The starting design is a 92-residue helical minibinder that rests mainly through its second and fourth helices against GrdX, a protein from Bacillota. All structures and effects on binding described here come from a computer model and its scoring of the interface, not from measurements.

Target sequence: MIISNNKLVNENLSTHVEVLFSEMTLLETMEKARDLIHKGYILLTHPLSGSIKPNDTPYKSIALEKRLGPVDFQSMEIMEQSIARTRSLLEQRAVPDWPEECLEDFRAIDLDLIRNALRI

Starting binder: NILKEVIKSRNVLYLIIIAAMIMKAAAEKDIKEINEVFEEIIKKILKKKDKKTKKYYLLFVERFKEDEEDLSEPFKEVLDSYEEIIEEAINN

Predicted structure:
Amino acid sequence: MIISNNKLVNENLSTHVEVLFSEMTLLETMEKARDLIHKGYILLTHPLSGSIKPNDTPYKSIALEKRLGPVDFQSMEIMEQSIARTRSLLEQRAVPDWPEECLEDFRAIDLDLIRNALRI
Amino acid sequence: NILKEVIKSRNVLYLIIIAAMIMKAAAEKDIKEINEVFEEIIKKILKKKDKKTKKYYLLFVERFKEDEEDLSEPFKEVLDSYEEIIEEAINN
Repeated sequence: MIISNNKLVNENLSTHVEVLFSEMTLLETMEKARDLIHKGYILLTHPLSGSIKPNDTPYKSIALEKRLGPVDFQSMEIMEQSIARTRSLLEQRAVPDWPEECLEDFRAIDLDLIRNALRI
Repeated sequence: NILKEVIKSRNVLYLIIIAAMIMKAAAEKDIKEINEVFEEIIKKILKKKDKKTKKYYLLFVERFKEDEEDLSEPFKEVLDSYEEIIEEAINN
């Protein structure tokens, strides 16, 4: 399963895996991933993997898998630390008002990163 | 060959982001890949007429430099070159 605010992820990967797509902020995407971890999902990807900071790109895709059993504490710790860092970075400087051509590039790189991480 | 084809199919900010990712992950030996990306960035920037978008390319590079002060000198020189060519393209 992928939770994402990137429409290209929904359009290109929904035939390969379940995609939970919504028009939401990057931070909201991360908070929804945290909610899934509390319901027994485990992180398959690091929420802040790659070189693009969450106060540069408005897009985020996170892969998770449901497991039977207790809440995965490693996933929960990684997710909470990632959210805290994201809030701190956004307080330091906001995501720029990127023109659409730049937003297209951020969507394309986010798709390519999550596709590569899942080998799909 | 495959890398060159992917580079040619992508827009400028995508290529700048890829170069940044290579620099963060890499030792000095990866400078050749970064130079290949840079050559394509030059070609694409020279074709663009929109000065506003070029200023956003510069903004990304400036933010990356601020955040990654520990990069090796060869990579810092590459980033300076990215800034110079983008600035020249804005002013022309």

Binder helix 2 lays Leu13, Tyr14 and Ile17 along the target helix bearing Cys102, Asp105, Phe106 and Ile109. Binder helix 4 brings Tyr56 and Phe60 to the target loop around Trp98, and farther along it sets Arg63, Glu66 and Asp67 against a charged patch formed by the target's Lys53, Asp56 and Arg93. Each variant below is one mutation in the template, meaning the best binder so far, which is initially the starting design.

The first variant is p.Arg63Leu, in helix 4. The arginine forms a salt bridge with target Asp56, hydrogen bonds to the target backbone at Asn55 and Ala94, and lies against Pro96 and the like-charged Arg93. Predicted binding is greatly reduced, and the model can no longer place the binder with confidence. Leucine can supply neither the charge nor the side-chain hydrogen bonds, which probably anchor this end of the helix.

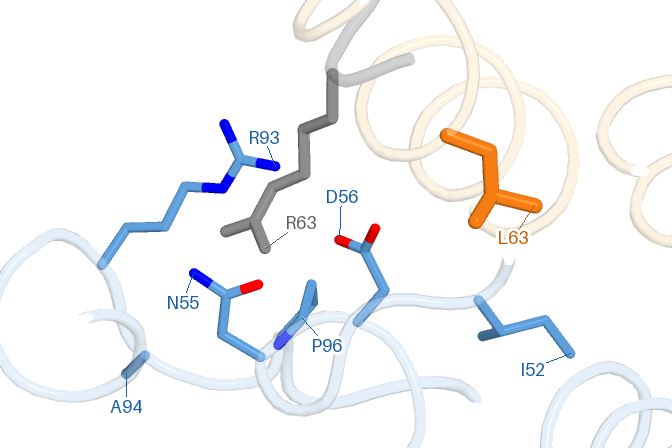
In p.Arg63Leu, laid onto the template's pose, the old side chain is gray, the new one orange, and target residues including Asn55, Asp56, Arg93 and Ala94 are blue. These views use one predicted model apiece and draw its polar contacts as dashes; the text goes by what most predictions agree on, which may be fewer bonds.

With p.Tyr57Lys, helix 4 gives up a tyrosine that touches target Cys102 and hydrogen bonds to target Glu101. This variant scores far below the template and has no reliable docked position. Lysine could in principle pair with the glutamate, so the result suggests that the ring's shape and surface matter more than a complementary charge.

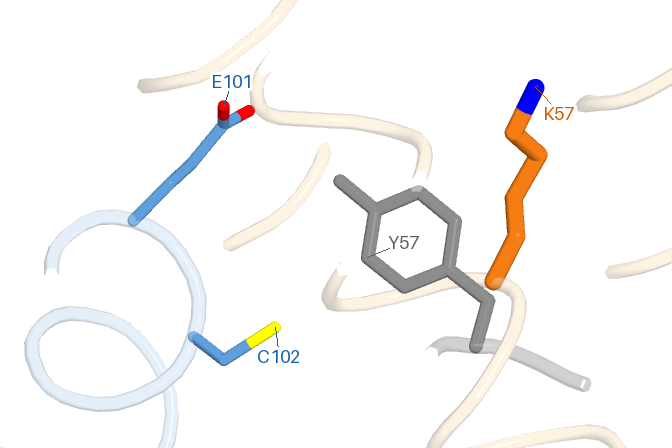
The p.Tyr57Lys variant is laid onto the template's pose beside target Glu101 and Cys102.

In helix 2, p.Leu13Ser replaces a leucine that nestles among target Cys102, Asp105 and Phe106, with its backbone hydrogen bonded to Asp105. The mutation is predicted to be very harmful. No trustworthy complex emerges, plausibly because a small, polar serine leaves this largely nonpolar spot uncovered.

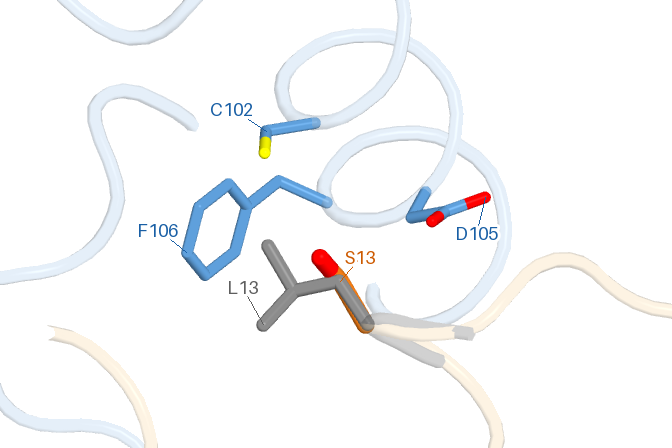
The site of p.Leu13Ser is shown with target Cys102, Asp105 and Phe106.

The mutation p.Phe60Leu removes a helix 4 ring that contacts target Trp98 and Phe106. The result is expected to be a weaker binder. Leucine only grazes Trp98 and no longer meets Phe106, so it seems too short for this aromatic cluster despite being hydrophobic.

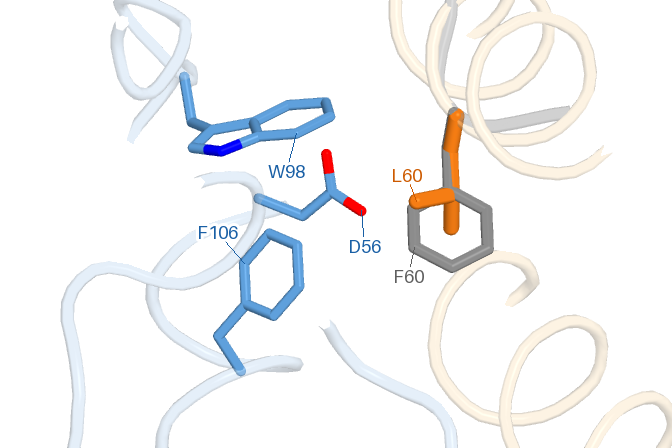
Target Asp56, Trp98 and Phe106 are drawn around p.Phe60Leu.

Next, p.Leu13Lys puts a long, charged side chain where leucine meets target Cys102, Asp105 and Phe106. By the score it is far inferior. The lysine finds no lasting partner, not even Asp105, and binder Tyr14 loses its backbone hydrogen bond to that aspartate. A charged group is probably too costly to bury here.

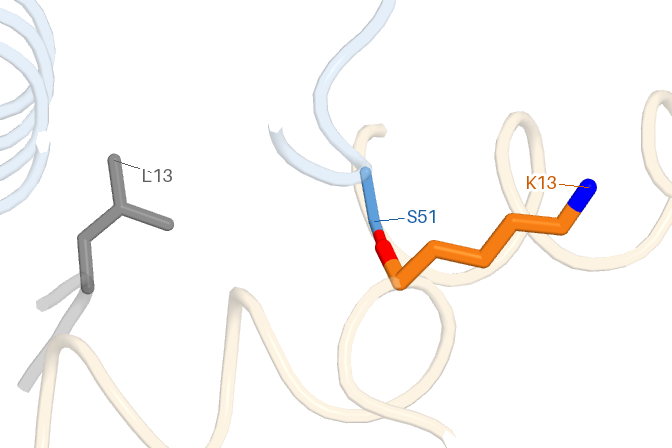
For p.Leu13Lys, the old binder is laid onto the new pose, with target Ser51 drawn.

The variant p.Ile17Ala shortens a helix 2 residue that spans target Ile52, Phe106 and Ile109. Predicted binding is sharply reduced. Alanine keeps Ile52 and gains a backbone hydrogen bond to target Ser51, but it reaches neither Phe106 nor Ile109. The isoleucine's bulk appears to bridge the target's loop and helix.

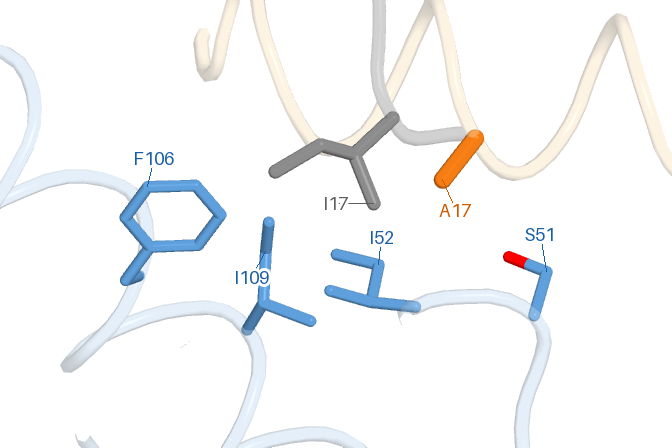
The p.Ile17Ala mutation appears with target Ser51, Ile52, Phe106 and Ile109.

In p.Asp67Leu, the helix 4 residue being replaced touches target Lys53 and forms a salt bridge with target Arg93, while sitting near the target's similarly charged Asp56. The variant falls far below the template in score, and its placement becomes uncertain. Any relief of repulsion is presumably outweighed by losing the salt bridge and putting a greasy group among charges.

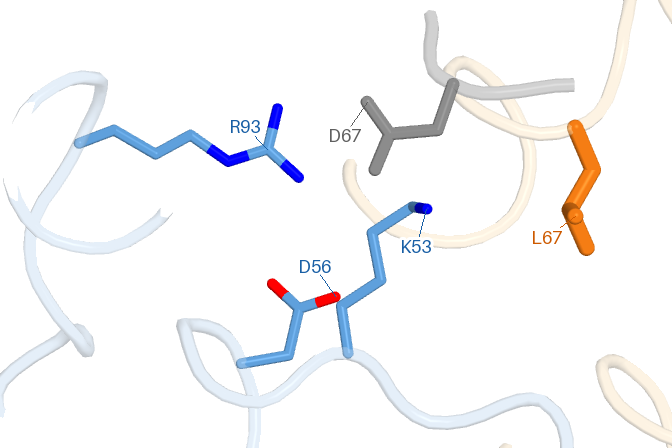
Here p.Asp67Leu is laid onto the template's pose, next to target Lys53, Asp56 and Arg93.

With p.Leu13Ala, the side chain lying against target Cys102, Asp105 and Phe106 is cut back to a methyl group. This is expected to be a much weaker binder. Alanine holds no consistent contact with the target. Since it is nonpolar and favors helices, the missing volume is the likely cause.

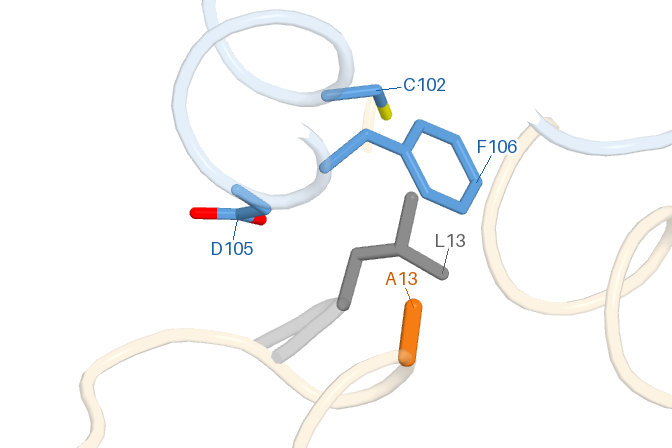
A close-up of p.Leu13Ala includes target Cys102, Asp105 and Phe106.

The mutation p.Tyr56Phe takes the hydroxyl off a helix 4 tyrosine that lies along target Asp97, Trp98 and Pro99 and hydrogen bonds to the Asp97 backbone. Predicted binding is improved, and this variant becomes the template. Phenylalanine keeps the same packing partners without the hydrogen bond. Elsewhere, binder Asn11 comes against target Asp105, and binder Lys24 leaves target Ser51. The hydroxyl may not have repaid the cost of shedding its water, though the contacts alone do not explain the gain.

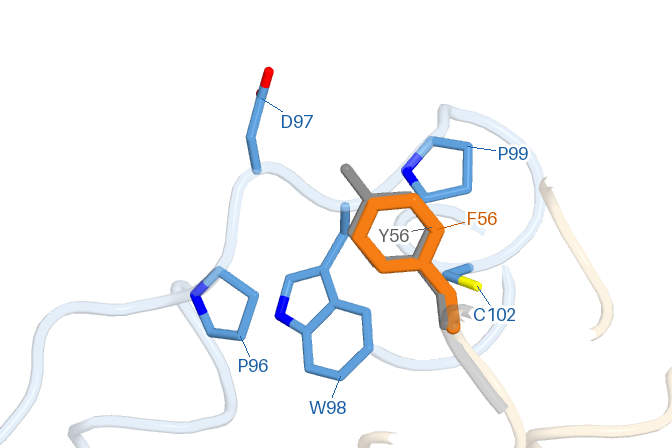
The p.Tyr56Phe site is shown with target Pro96, Asp97, Trp98, Pro99 and Cys102.

In the loop just before helix 2, p.Asn11Met changes the asparagine that now touches target Asp105. It scores above the template and is carried forward together with Phe56. Methionine reaches target Ala108 as well as Asp105, and its longer nonpolar chain probably extends the covered surface. Other contacts shift too: binder Ile2 meets target Asp112 and binder Thr53 meets target Glu101, while binder Ile17, Ile18 and Met21 lose some packing.

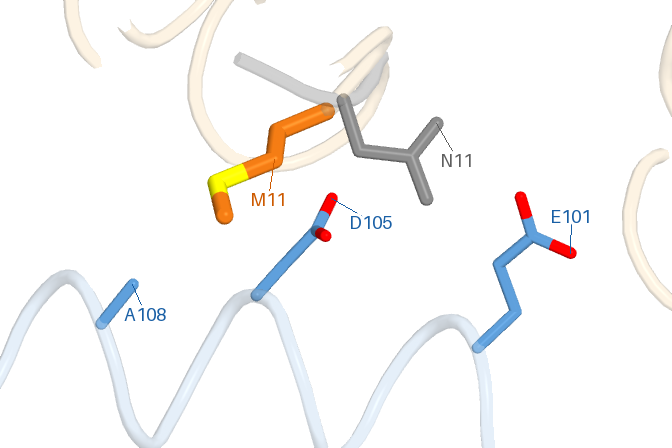
Target Glu101, Asp105 and Ala108 accompany p.Asn11Met.

The variant p.Ile17Lys introduces a charge at an isoleucine whose only steady partner in this template is target Ile52. It is predicted to be highly harmful. Lysine lies against target Ser51 and Ile52 and hydrogen bonds to the Ser51 backbone, but binder Tyr14 loses its hold on target Asp105. Accommodating a charge beside this hydrophobic surface seems to disturb the seating of helix 2.

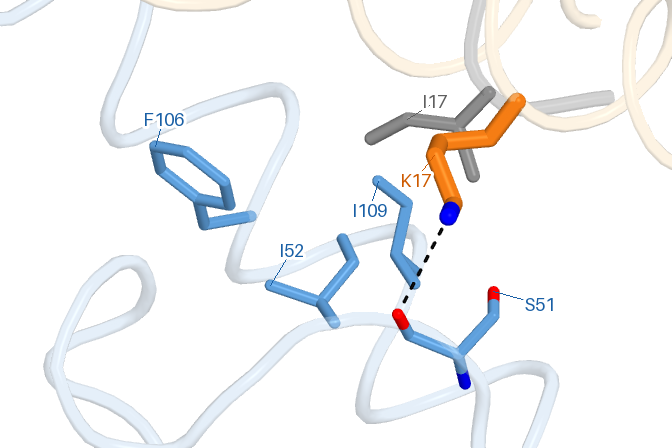
The view of p.Ile17Lys includes target Ser51, Ile52, Phe106 and Ile109.

With p.Phe56Leu, an aliphatic side chain replaces the ring running along target Asp97, Trp98 and Pro99. The score ranks it as much inferior. Leucine retains Trp98 and Pro99 but misses Asp97, and the recently gained contacts of binder Ile2 and Thr53 disappear. A flat ring likely fits this loop better than a branched chain.

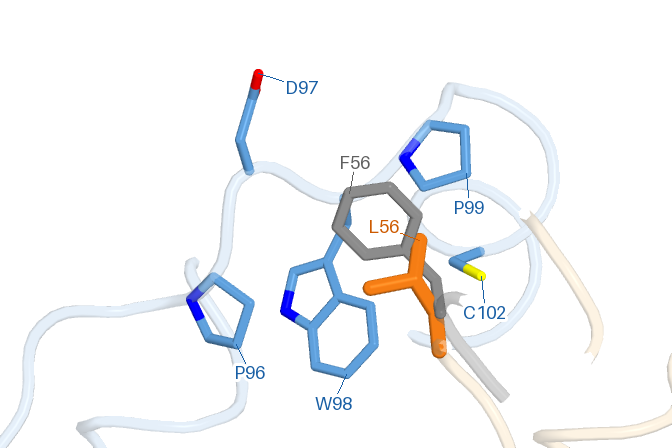
The p.Phe56Leu mutation is drawn with nearby target residues, including Asp97, Trp98 and Pro99.

In helix 1, p.Glu5Lys reverses the charge of a residue with no regular target contact. Predicted binding is essentially unchanged, so the template keeps its glutamate. The lysine does form a salt bridge with target Asp112, but it also approaches target Arg115. The attraction and repulsion may cancel, or an ion pair at the rim may simply be worth little.

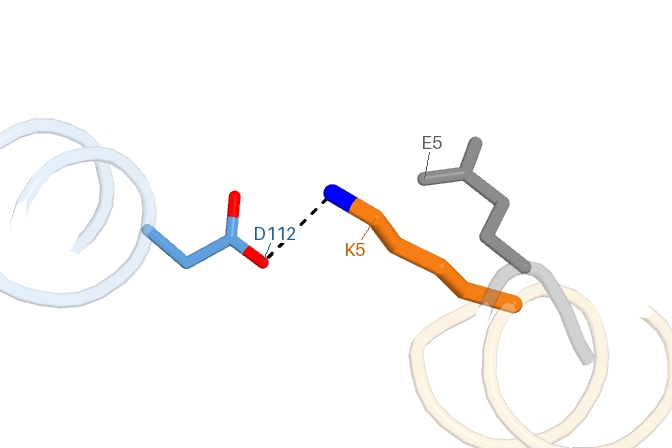
Target Asp112 is shown beside p.Glu5Lys.

The mutation p.Leu13Val puts a shorter, beta-branched residue in place of the leucine contacting target Cys102, Asp105 and Phe106. It scores far below the template. Valine keeps Asp105 and Phe106, along with the backbone hydrogen bond, but loses Cys102, and binder Tyr14 comes away from target Asp105. Apparently this site needs leucine's reach and shape as well as its hydrophobicity.

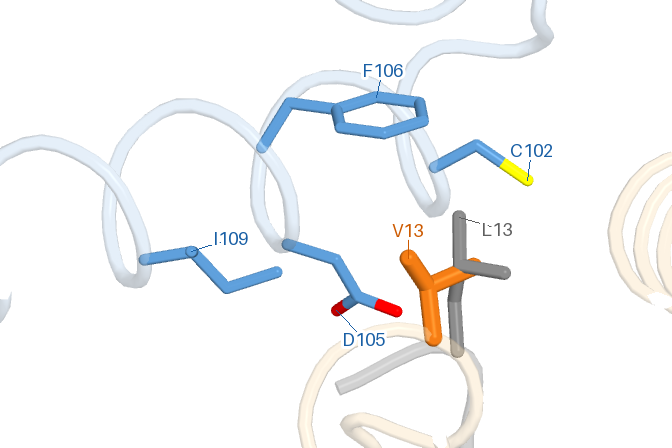
The p.Leu13Val site appears with target Cys102, Asp105, Phe106 and Ile109.

Near the binder's N terminus, p.Ile2Leu swaps an isoleucine resting on target Asp112 for its isomer. The swap is predicted to be harmless but brings no clear gain, and it is not retained. Leucine only brushes Asp112, suggesting that this peripheral contact contributes little.

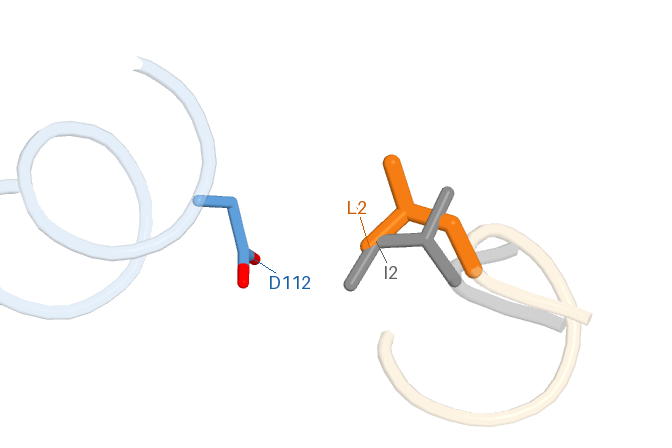
This close-up shows p.Ile2Leu and target Asp112.

The variant p.Phe60Tyr adds a hydroxyl to a ring that, in the current template, contacts only target Trp98. It is expected to be a stronger binder and becomes the new template. Tyrosine touches target Asp56, Trp98 and Phe106, while binder Ile17 regains target Phe106 and binder Met21 regains target Leu113. A ring with a polar tip plausibly suits this border between aromatic and charged surfaces, although no hydrogen bond from the hydroxyl is seen.

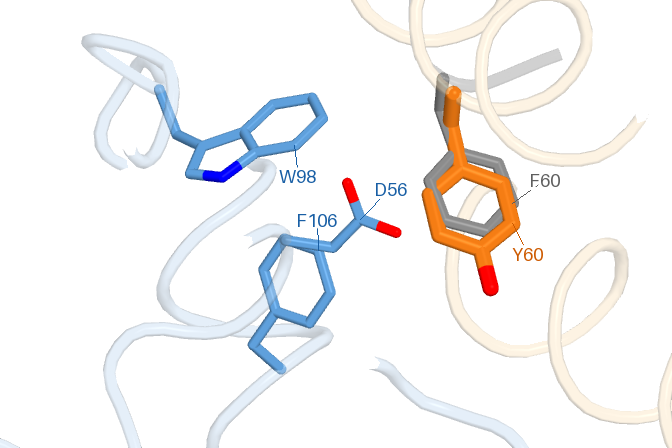
The p.Phe60Tyr mutation is shown among target Asp56, Trp98 and Phe106.

With p.Ile17Thr, a smaller and more polar beta-branched residue replaces the isoleucine that again spans target Ile52, Phe106 and Ile109. Predicted binding is reduced. Threonine holds Ile52 and Ile109 but not Phe106, and binder Tyr60 parts from target Asp56. Together with the alanine and lysine results, this points to a need for nonpolar bulk.

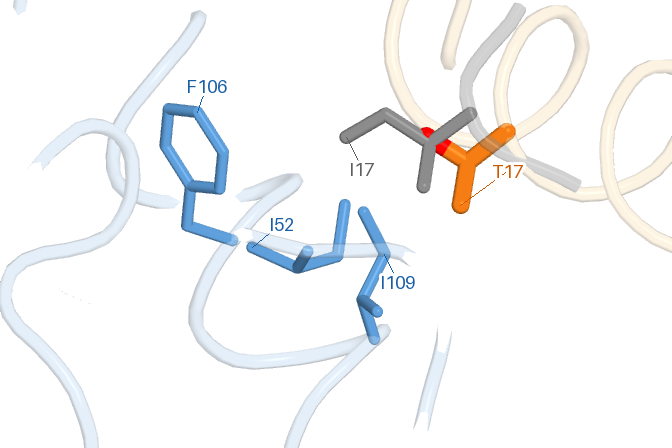
Target Ile52, Phe106 and Ile109 are drawn with p.Ile17Thr.

The mutation p.Leu13Tyr sets a large ring where leucine fits against target Cys102, Asp105 and Phe106. This variant is far inferior by the score. The binder shifts, the tyrosine meets target Phe106 and Ile109, and the backbones of binder Val12 and Tyr14 lose their hydrogen bonds to target Asp105. The ring is probably too big to let the start of helix 2 sit closely.

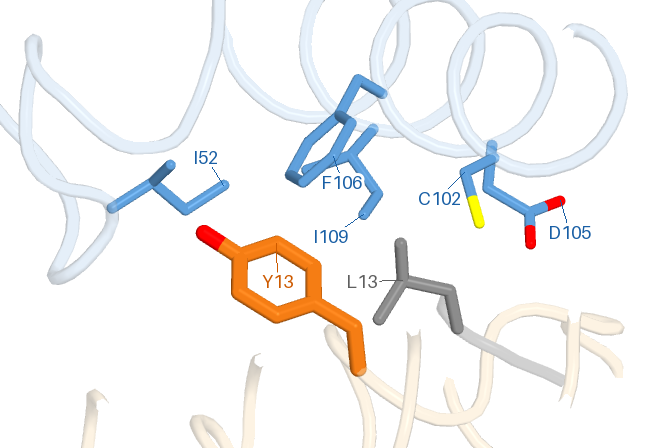
The p.Leu13Tyr site is pictured with target Ile52, Cys102, Asp105, Phe106 and Ile109.

In p.Phe56Asp, a short acid replaces the ring that covers target Asp97, Trp98 and Pro99. The mutation is predicted to be harmful. The binder's new aspartate touches Trp98 and Pro99 but not Asp97, and binder Leu59 gains contact with target Trp98. Lost ring surface is again the likely cause. The contacts do not explain why the penalty is milder than for leucine, which was tested on an earlier template.

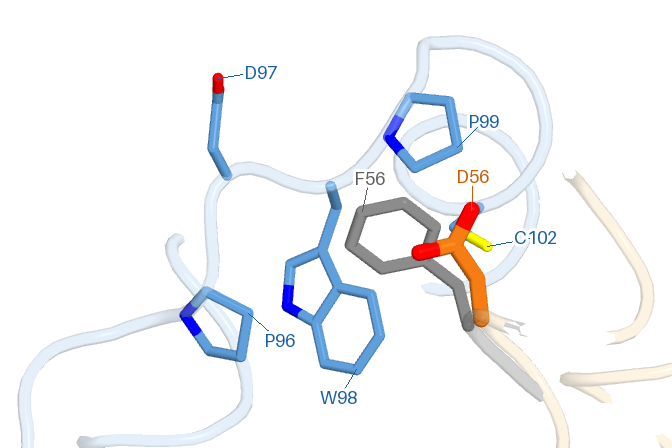
The view of p.Phe56Asp shows target Pro96, Asp97, Trp98, Pro99 and Cys102.

The best design overall is p.Asn11Met/p.Tyr56Phe/p.Phe60Tyr. It scores far above the starting design, and its interface is modelled with confidence.

Final binder: NILKEVIKSRMVLYLIIIAAMIMKAAAEKDIKEINEVFEEIIKKILKKKDKKTKKFYLLYVERFKEDEEDLSEPFKEVLDSYEEIIEEAINN

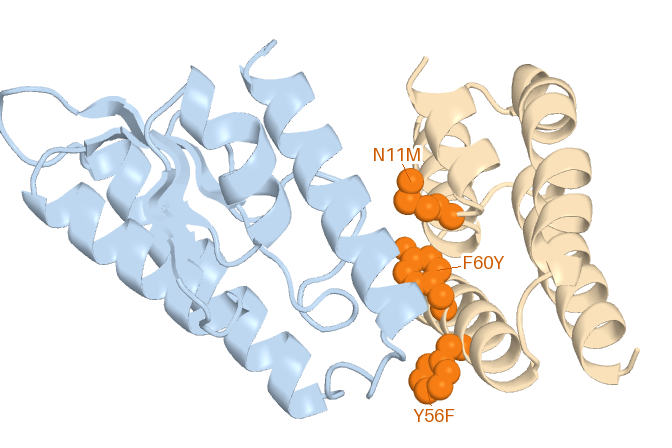
The whole final complex has the target in pale blue and the binder in pale orange, with side chains that differ from the start as orange spheres.

Against GrdX, the predictions favor closely fitted aliphatic residues on binder helix 2. Position 13 calls for leucine against target Cys102 and Phe106, with the neighboring binder backbone able to hydrogen bond to target Asp105. The smaller, larger and charged replacements tried there all score much lower. Position 17 favors isoleucine across target Ile52, Phe106 and Ile109, and methionine at position 11 is a helpful extension toward target Ala108.

On binder helix 4, the predictions favor aromatic rings followed by matched charges: Phe56 along the target's Trp98 loop, Tyr57 at target Cys102, and Tyr60 between target Trp98, Phe106 and Asp56, then Arg63 paired with target Asp56 and Asp67 with target Arg93. They argue against trading those rings for leucine or charged residues, and against making Arg63 or Asp67 hydrophobic. The helix 1 mutations at positions 2 and 5 make little predicted difference, even when they add a salt bridge.